Researcher: The target is a bacterial protein with a blue (type 1) copper domain, and the site is a surface made mostly of loops. The binder is a nanobody.

Target sequence: MIRREWQAVAIAGAVLLAACGGGAGSGAAGGGDAGAGAGTSTTIVGLDTMKFNPETITVKAGAPVKITFKNAGMLPHDLVTEGGTRNAKLVNIGAGKEQAGTFMAPKPGTYAIVCTQPGHTEAGMVAKITVE

Starting nanobody: QLQLVESGGGLVQAGGSMRLSCAASGSISNDVLGWHRQAPGKQRELVAAIIRTLLNYDDSVKGRFTISRDNTKNTVYLQMNSLKVEDTAVYYCARIVLYRDGQERYWGQGTQVTVSS

Co-folded model of the target and the binder:
Amino acid sequence: MIRREWQAVAIAGAVLLAACGGGAGSGAAGGGDAGAGAGTSTTIVGLDTMKFNPETITVKAGAPVKITFKNAGMLPHDLVTEGGTRNAKLVNIGAGKEQAGTFMAPKPGTYAIVCTQPGHTEAGMVAKITVE
Amino acid sequence: QLQLVESGGGLVQAGGSMRLSCAASGSISNDVLGWHRQAPGKQRELVAAIIRTLLNYDDSVKGRFTISRDNTKNTVYLQMNSLKVEDTAVYYCARIVLYRDGQERYWGQGTQVTVSS
């Protein structure tokens, strides 16, 4: 459950981040949907509440999962997957920074995502990948 | 609304020092507090943050800038020493209020810091 993020009065409409390349977001989709090499791409956000958003992602078996991790807080956070034949290991990602990695599941099932910063997993900073 | 009110910006010679202050409404003791800056033509970036005993500094300011807080005055400070022309930017106070189910971020209005050579 995600609380609405309330921004200071500063700019309401300027999320224009126009250059954010809304249009460019599908580059991988265009090339990546071919055959056995096709993968899923997803973005996971780290919060200073000690949570990932989303806390669960669902992907299909048999293809790599590209995970882009974006730190929306002011504390450093990690995103580390477990149990894969390839694992994303995105450590010490600073405030406002992002990094991508690849996860590959050996079979359908549920796989963990954790933040390995001291104390963060224990505070509940975990998510899961459901592979079907 | 809320308020984060910055003060202390202005013009300073390279090598000099300056302290920014940011007064918040309400208790800040459980919040993440920090400073960001935005130089001309650049994106806003984190400078420093503090929660309880945890500190986070951008590498470009380590050893020169110190973030601190006074919970009795609900104020966060940025002491900037050994200033460089590259530190010229608008500096924004930031506050993240933590809730059980999420977080909310608040910004101050920004204060200009100009470092002249």
């Amino acid at each position: 459950m995600i609380r609405r993020e309330w921004q200071a009065v500063a700019i309401a409409g300027a999320v224009l981040l126009a250059a954010c390349g809304g249009g460019a977001g599908s580059g991988a989709a265009g090339g990546g949907d071919a055959g056995a090499g096709a993968g899923t791409s997803t973005t996971i956000v780290g919060l200073d509440t000690m949570k990932f958003n989303p806390e669960t992602i669902t992907v299909k078996a048999g293809a790599p999962v590209k995970i882009t991790f974006k730190n929306a807080g002011m504390l450093p956070h990690d995103l580390v997957t477990e149990g894969g034949t390839r694992n994303a290991k995105l450590v010490n990602i600073g405030a406002g920074k992002e990094q991508a990695g690849t996860f590959m599941a050996p079979k359908p099932g549920t796989y963990a995502i954790v933040c390995t910063q001291p104390g963060h997993t224990e505070a509940g900073m975990v998510a899961k990948i459901t592979v079907e | 609304q809320l308020q984060l009110v910055e003060s202390g910006g202005g013009l300073v010679q390279a090598g000099g020092s300056m302290r920014l202050s940011c007064a918040a409404s309400g208790s800040i003791s459980n919040d993440v507090l920090g400073w960001h800056r935005q130089a001309p033509g650049k994106q806003r970036e984190l400078v420093a943050a503090i929660i309880r005993t945890l500190l986070n500094y951008d590498d470009s300011v380590k050893g020169r800038f110190t973030i601190s807080r006074d919970n009795t005055k609900n104020t966060v400070y940025l002491q900037m020493n050994s200033l460089k022309v590259e530190d010229t930017a608008v500096y924004y106070c930031a506050r993240i209020v933590l809730y059980r189910d999420g977080q909310e971020r608040y910004w101050g209005q920004g204060t200009q810091v100009t470092v002249s050579s």

How do they meet?

Modeller: The structures are model-generated and the binding effects are predicted from them, so neither is measured. Numbering is sequential along each chain, not by an antibody scheme.

The interface centres on target Met74. Around it sit the binder's Val32 in CDR1, Ala49 in CDR2, Ala94 and Ile96 in CDR3, and framework residues His36 and Leu46. Binder Asn56 hydrogen-bonds to the Met74 backbone, while CDR3 also reaches target Leu47, Asp48 and Thr49.

Researcher: Take each step against the working design, meaning the best so far. Is Q103R a gain, a loss or neutral for binding?

Modeller: A predicted loss. Gln103 in CDR3 rests against target Leu47 and hydrogen-bonds to the backbone of target Asp48. Arginine is longer and charged, so it may not fit that spacing, though the variant has no reliable pose to confirm this.

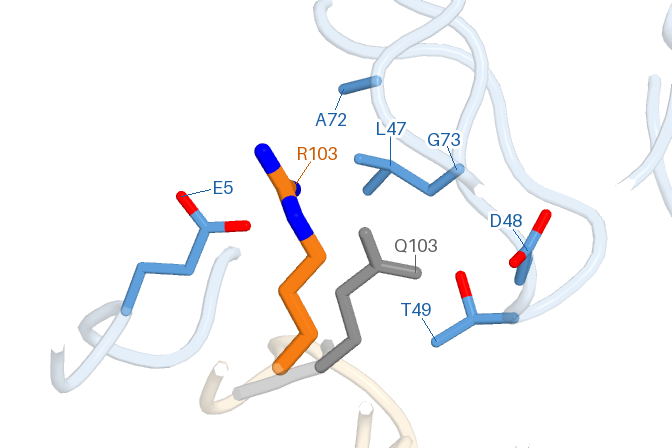
Q103R near target Leu47, Asp48 and Ala72, with the old side chain gray, the new one orange and target residues blue. Only one of the repeated predictions is pictured each time, with dashes for its possible hydrogen bonds; the text follows the consensus of the predictions, so the two can differ.

Researcher: Does A94Y make a better or a worse binder?

Modeller: A worse one, by prediction. Binder Ala94 lies directly against target Met74. The tyrosine variant cannot be placed with confidence, but such a large ring probably crowds the space the methionine occupies.

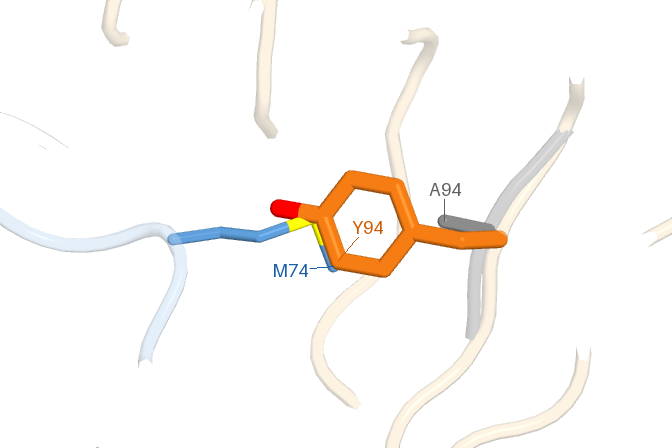
A94Y beside target Met74.

Researcher: Is Y106H worth pursuing?

Modeller: No, it is expected to bind worse. Tyr106 in CDR3 has no consistent contact with the target, and the histidine variant's pose is uncertain, so the contacts don't explain the loss.

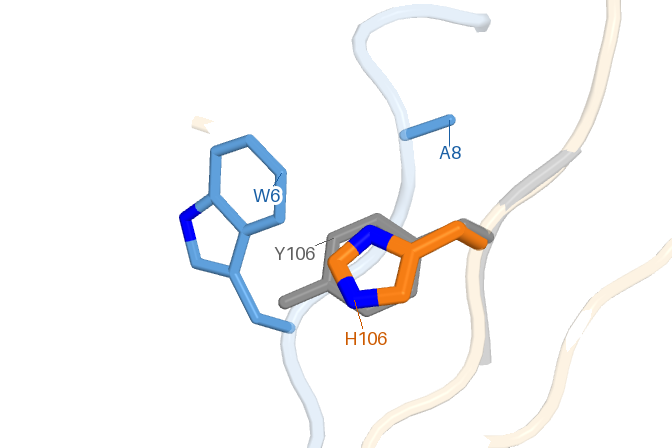
Y106H with target Trp6 and Ala8.

Researcher: Does R95F hurt or help?

Modeller: It hurts predicted binding. Arg95 in CDR3 only grazes target Met74, and no dependable pose emerges with phenylalanine. Swapping a charged side chain for an aromatic one might disturb its binder neighbours Ala94 and Ile96, which do press on that methionine.

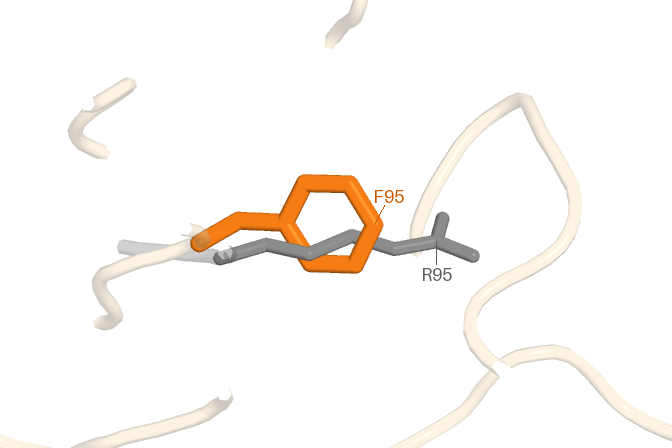
R95F, with no target residue close enough to draw.

Researcher: What is the expected outcome of D101Y?

Modeller: Binding is likely impaired. Asp101 in CDR3 brushes target Lys51, so removing its negative charge may cost some attraction. That is tentative, since the contact is marginal and the variant's placement is unresolved.

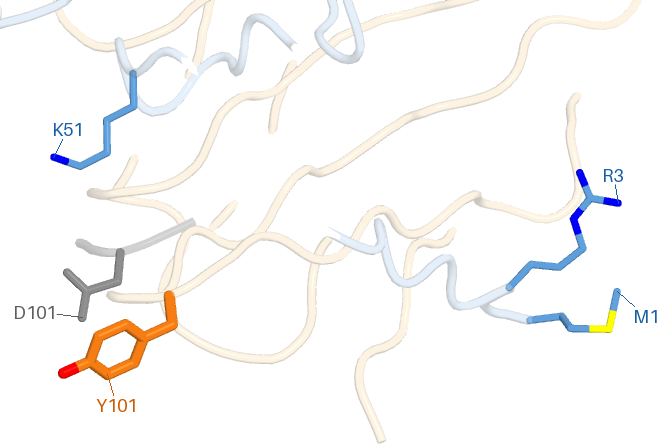
D101Y with target Met1, Arg3 and Lys51.

Researcher: I only have budget for variants that improve binding. Does R105W qualify?

Modeller: It qualifies; predicted binding goes up. Like arginine, tryptophan at this CDR3 position hydrogen-bonds to the backbone of target Ala72, but it also lies against target Gly73 and Met74. Its broad ring plausibly covers more of that loop, outweighing the contact lost between binder Glu104 and target Trp6. R105W enters the working design.

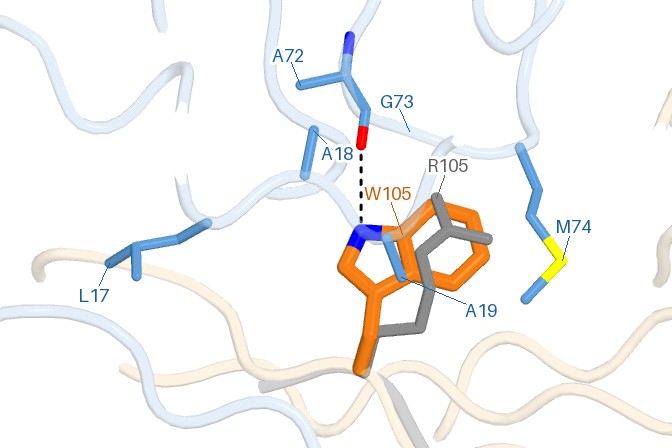
R105W with target Ala72, Gly73 and Met74.

Researcher: How would you label Q103S: gain, loss or neutral?

Modeller: A large predicted loss. In the working design, binder Gln103 touches target Leu47 and hydrogen-bonds to the target backbone at Asp48 and now Ala72. Serine is polar too, but probably too short to bridge those loops. The variant has no trustworthy pose.

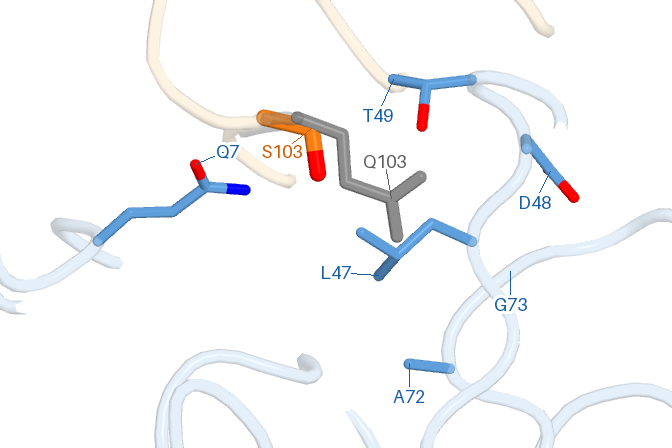
Q103S with target Leu47, Asp48 and Ala72.

Researcher: Is the binder better or worse with W105T?

Modeller: Worse, as modelled. Threonine gives up the tryptophan's hydrogen bond to target Ala72 and its packing against Gly73 and Met74, and merely skims target Glu5. Binder Glu104 picks up a contact with target Arg4, which apparently does not compensate.

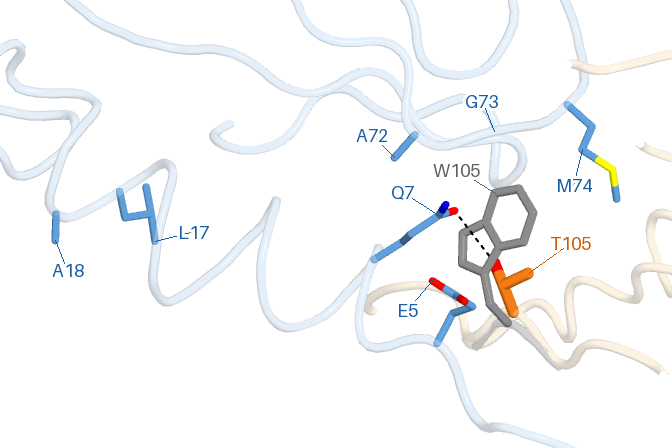
W105T with target Glu5, Ala72, Gly73 and Met74.

Researcher: Is V32P worth taking forward?

Modeller: No, its computed binding is far worse. Binder Val32 fits against target Asp48 and Met74. Proline restricts the backbone and removes its amide hydrogen, which could distort CDR1 beside the core of the interface. With no secure pose, that remains an inference.

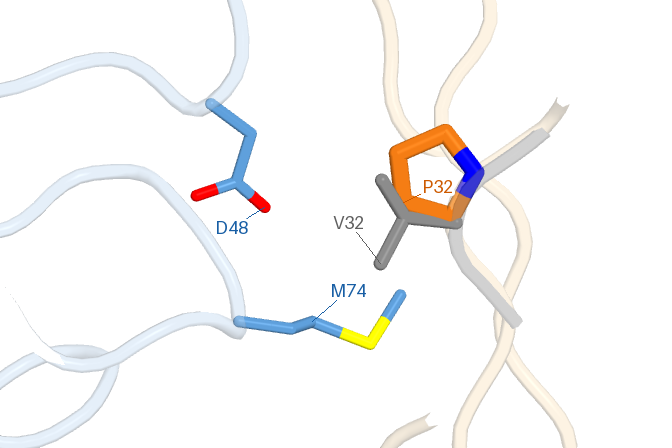
V32P with target Asp48 and Met74.

Researcher: Say whether A94G helps or hurts.

Modeller: It hurts greatly in the prediction, and leaves the pose uncertain. Glycine removes the methyl group that meets target Met74 and makes the backbone more flexible. Since tyrosine also loses here, the position seems to need a small side chain that just fills the gap.

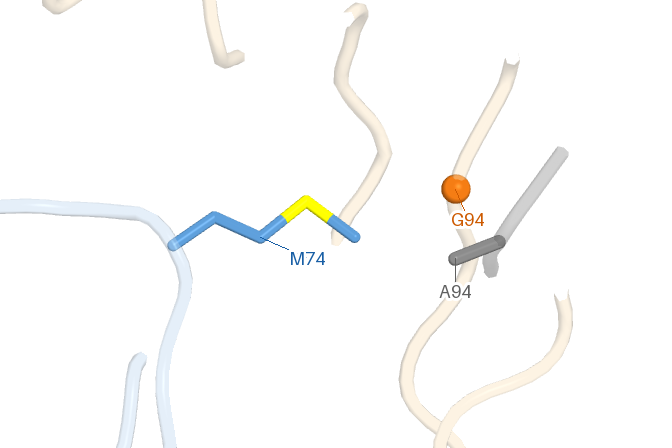
A94G beside target Met74.

Researcher: What should I expect from I51L relative to the working design?

Modeller: Likely improved binding. Both isoleucine and leucine at this CDR2 position sit against target Leu75, and the binder's pose shifts. Moving the branch point may let the hydrophobic surfaces fit more closely, though the unchanged contact doesn't itself explain the gain. I51L is carried forward.

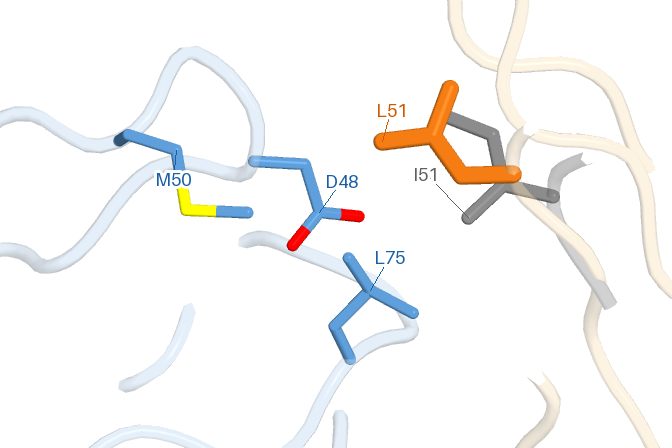
I51L with target Asp48, Met50 and Leu75.

Researcher: Does L54E earn a place in my budget?

Modeller: It does; computed binding rises. Leu54 in CDR2 has no stable target contact, whereas glutamate lies against target Leu75 and His120 and hydrogen-bonds to the histidine. Its carboxylate offers a polar partner that leucine cannot. The pose also shifts, and binder Val32 now reaches target Leu75, so the benefit may extend beyond the new bond. L54E joins the working design.

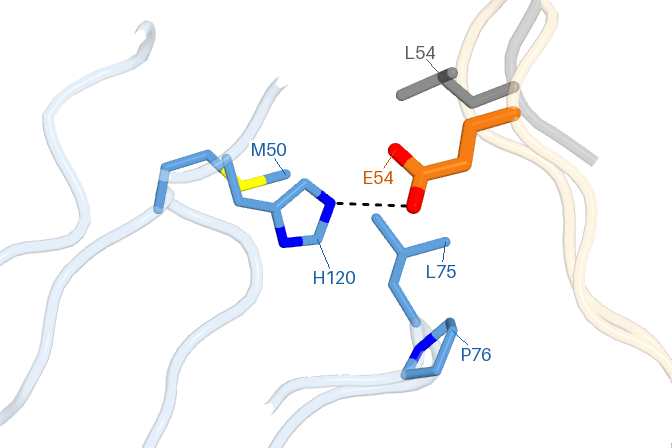
L54E with target Met50, Leu75, Pro76 and His120.

Researcher: Gain, loss or neutral for W105V?

Modeller: A predicted loss. Binder Trp105 by now contacts target Trp6 as well as Gly73 and Met74, and still bonds to the Ala72 backbone. Valine holds none of these contacts, and the pose moves. Like threonine, it seems too short, and being hydrophobic is not enough.

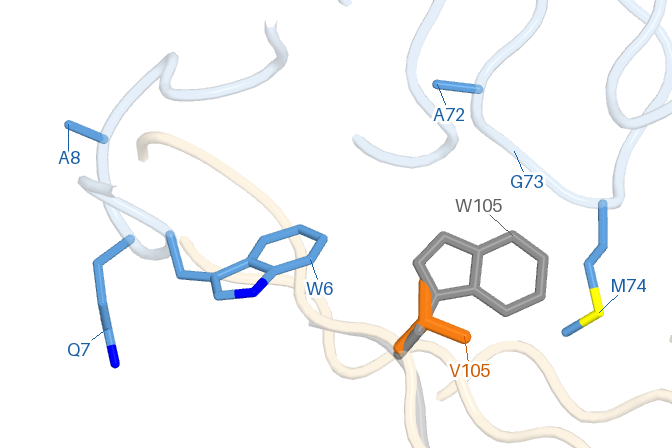
W105V with target Trp6, Ala72, Gly73 and Met74.

Researcher: Would S29I give a better or a worse binder?

Modeller: Neither; predicted binding stays comparable. The pose shifts, but neither serine nor isoleucine at this CDR1 position engages the target consistently, so the added hydrophobic surface appears to go unused. The working design keeps serine.

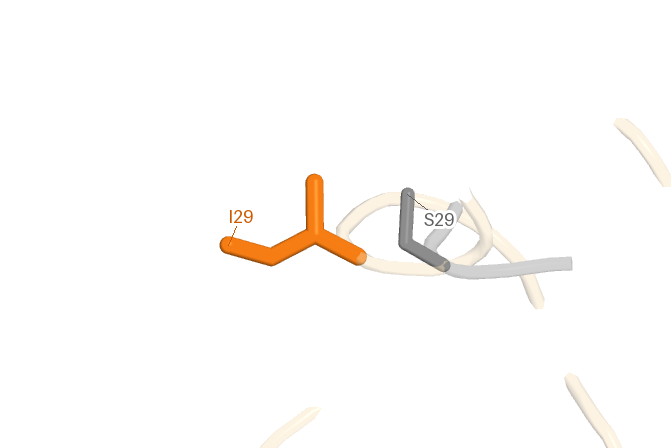
S29I, with no target residue near enough to show.

Researcher: Is there a case for pursuing V32K?

Modeller: No, it is predicted to bind far worse. Binder Val32 now nestles against target Asp48, Met74 and Leu75. Lysine might look like a partner for the aspartate, but it would probably push a long, charged chain against the hydrophobic residues. Its actual placement is unclear.

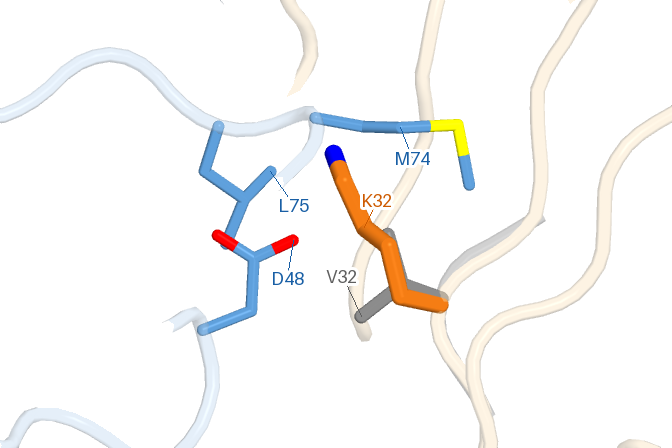
V32K with target Asp48, Met74 and Leu75.

Researcher: Does L33M help or hurt binding?

Modeller: Neither, as computed. Leu33 in CDR1 makes only glancing contact with target Met74, and methionine does the same. Exchanging similar hydrophobic residues at the fringe seems to matter little, so leucine stays.

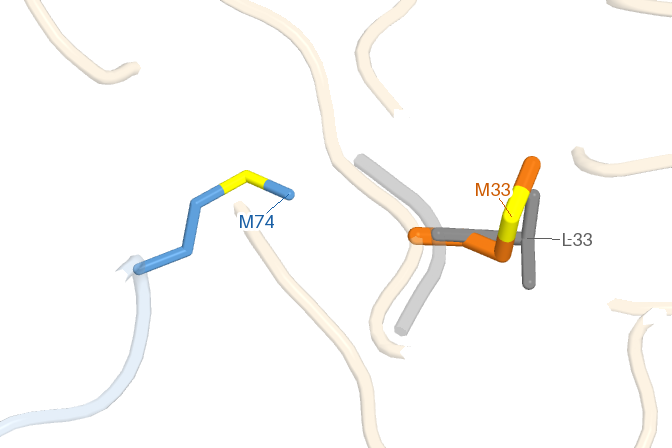
L33M with target Met74.

Researcher: Report the expected outcome of E104R.

Modeller: Likely comparable to the working design. Glu104 in CDR3 has no persistent target contact at this stage, and arginine finds none despite a shift in pose. That may be why reversing the charge is tolerated. The substitution is not kept.

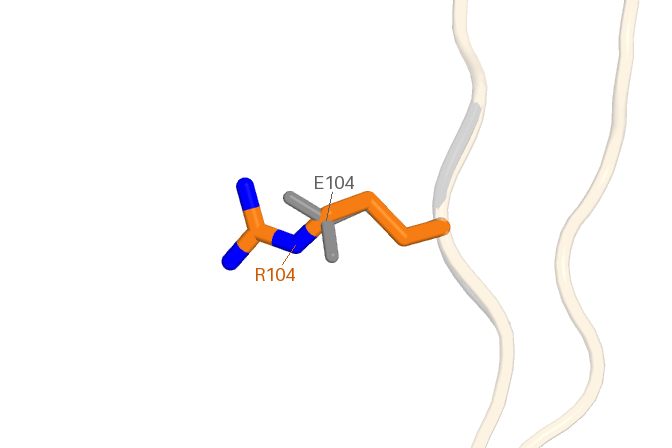
E104R, with no target residue within drawing distance.

Researcher: If only improved binding counts, does Q103Y qualify?

Modeller: It doesn't; predicted binding falls sharply. Tyrosine keeps contact with target Leu47 but loses the glutamine's hydrogen bonds to Asp48 and Ala72. In a shifted pose it lies along target Ser26, Gly27 and Ala28, bonding backbone to backbone with Gly27. Binder Glu104 also meets target Ser26, and binder Trp105 forms a backbone bond with target Gly25.

Meanwhile, binder Val32 loses target Leu75, and binder Leu98 loses target Asp48. New contacts with a glycine-rich, probably flexible stretch seem a poor trade for those at the main site.

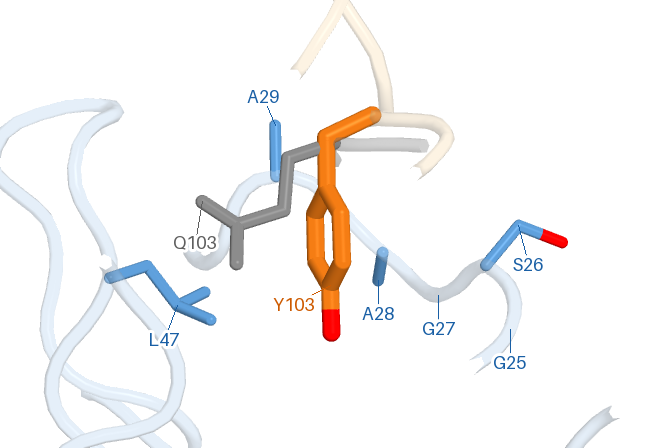
Q103Y with target Gly25, Ser26, Gly27, Ala28 and Leu47.

Researcher: Which design ranks highest overall?

Modeller: The one carrying R105W, I51L and L54E. Its predicted binding is far better than the start's, and its interface is modelled with confidence.

Its sequence is: QLQLVESGGGLVQAGGSMRLSCAASGSISNDVLGWHRQAPGKQRELVAAILRTELNYDDSVKGRFTISRDNTKNTVYLQMNSLKVEDTAVYYCARIVLYRDGQEWYWGQGTQVTVSS

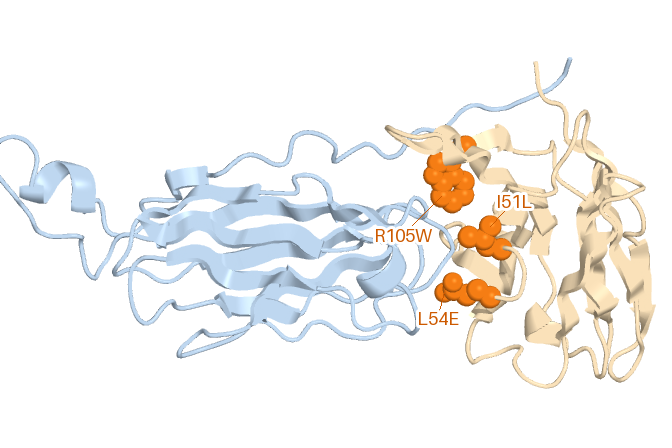
The whole final complex, with the target pale blue, the binder pale orange and the side chains changed by I51L, L54E and R105W as orange spheres.

Researcher: What does this target want from a binder?

Modeller: The predictions favor a close, largely hydrophobic fit around target Met74 and Leu75. On the binder, that means compact Val32, small Ala94 and leucine over isoleucine at position 51. Binder His36, Leu46, Ala49, Asn56, Ile96 and Leu98 also line the interface, and framework Trp107 meets target Trp6, but no step tests them.

Around that core, the predictions favor side chains that both pack and hydrogen-bond: Glu54 reaching target His120, Gln103 bridging the target backbone at Asp48 and Ala72, and Trp105 covering target Gly73 and Met74 while bonding to Ala72.

They argue against proline or lysine at binder position 32, glycine or a bulky ring at 94, short side chains at 105, and arginine, serine or tyrosine at 103. Binder Arg95, Asp101 and Tyr106 also look worth keeping despite little direct contact, while the substitutions at 29, 33 and 104 bring no expected benefit.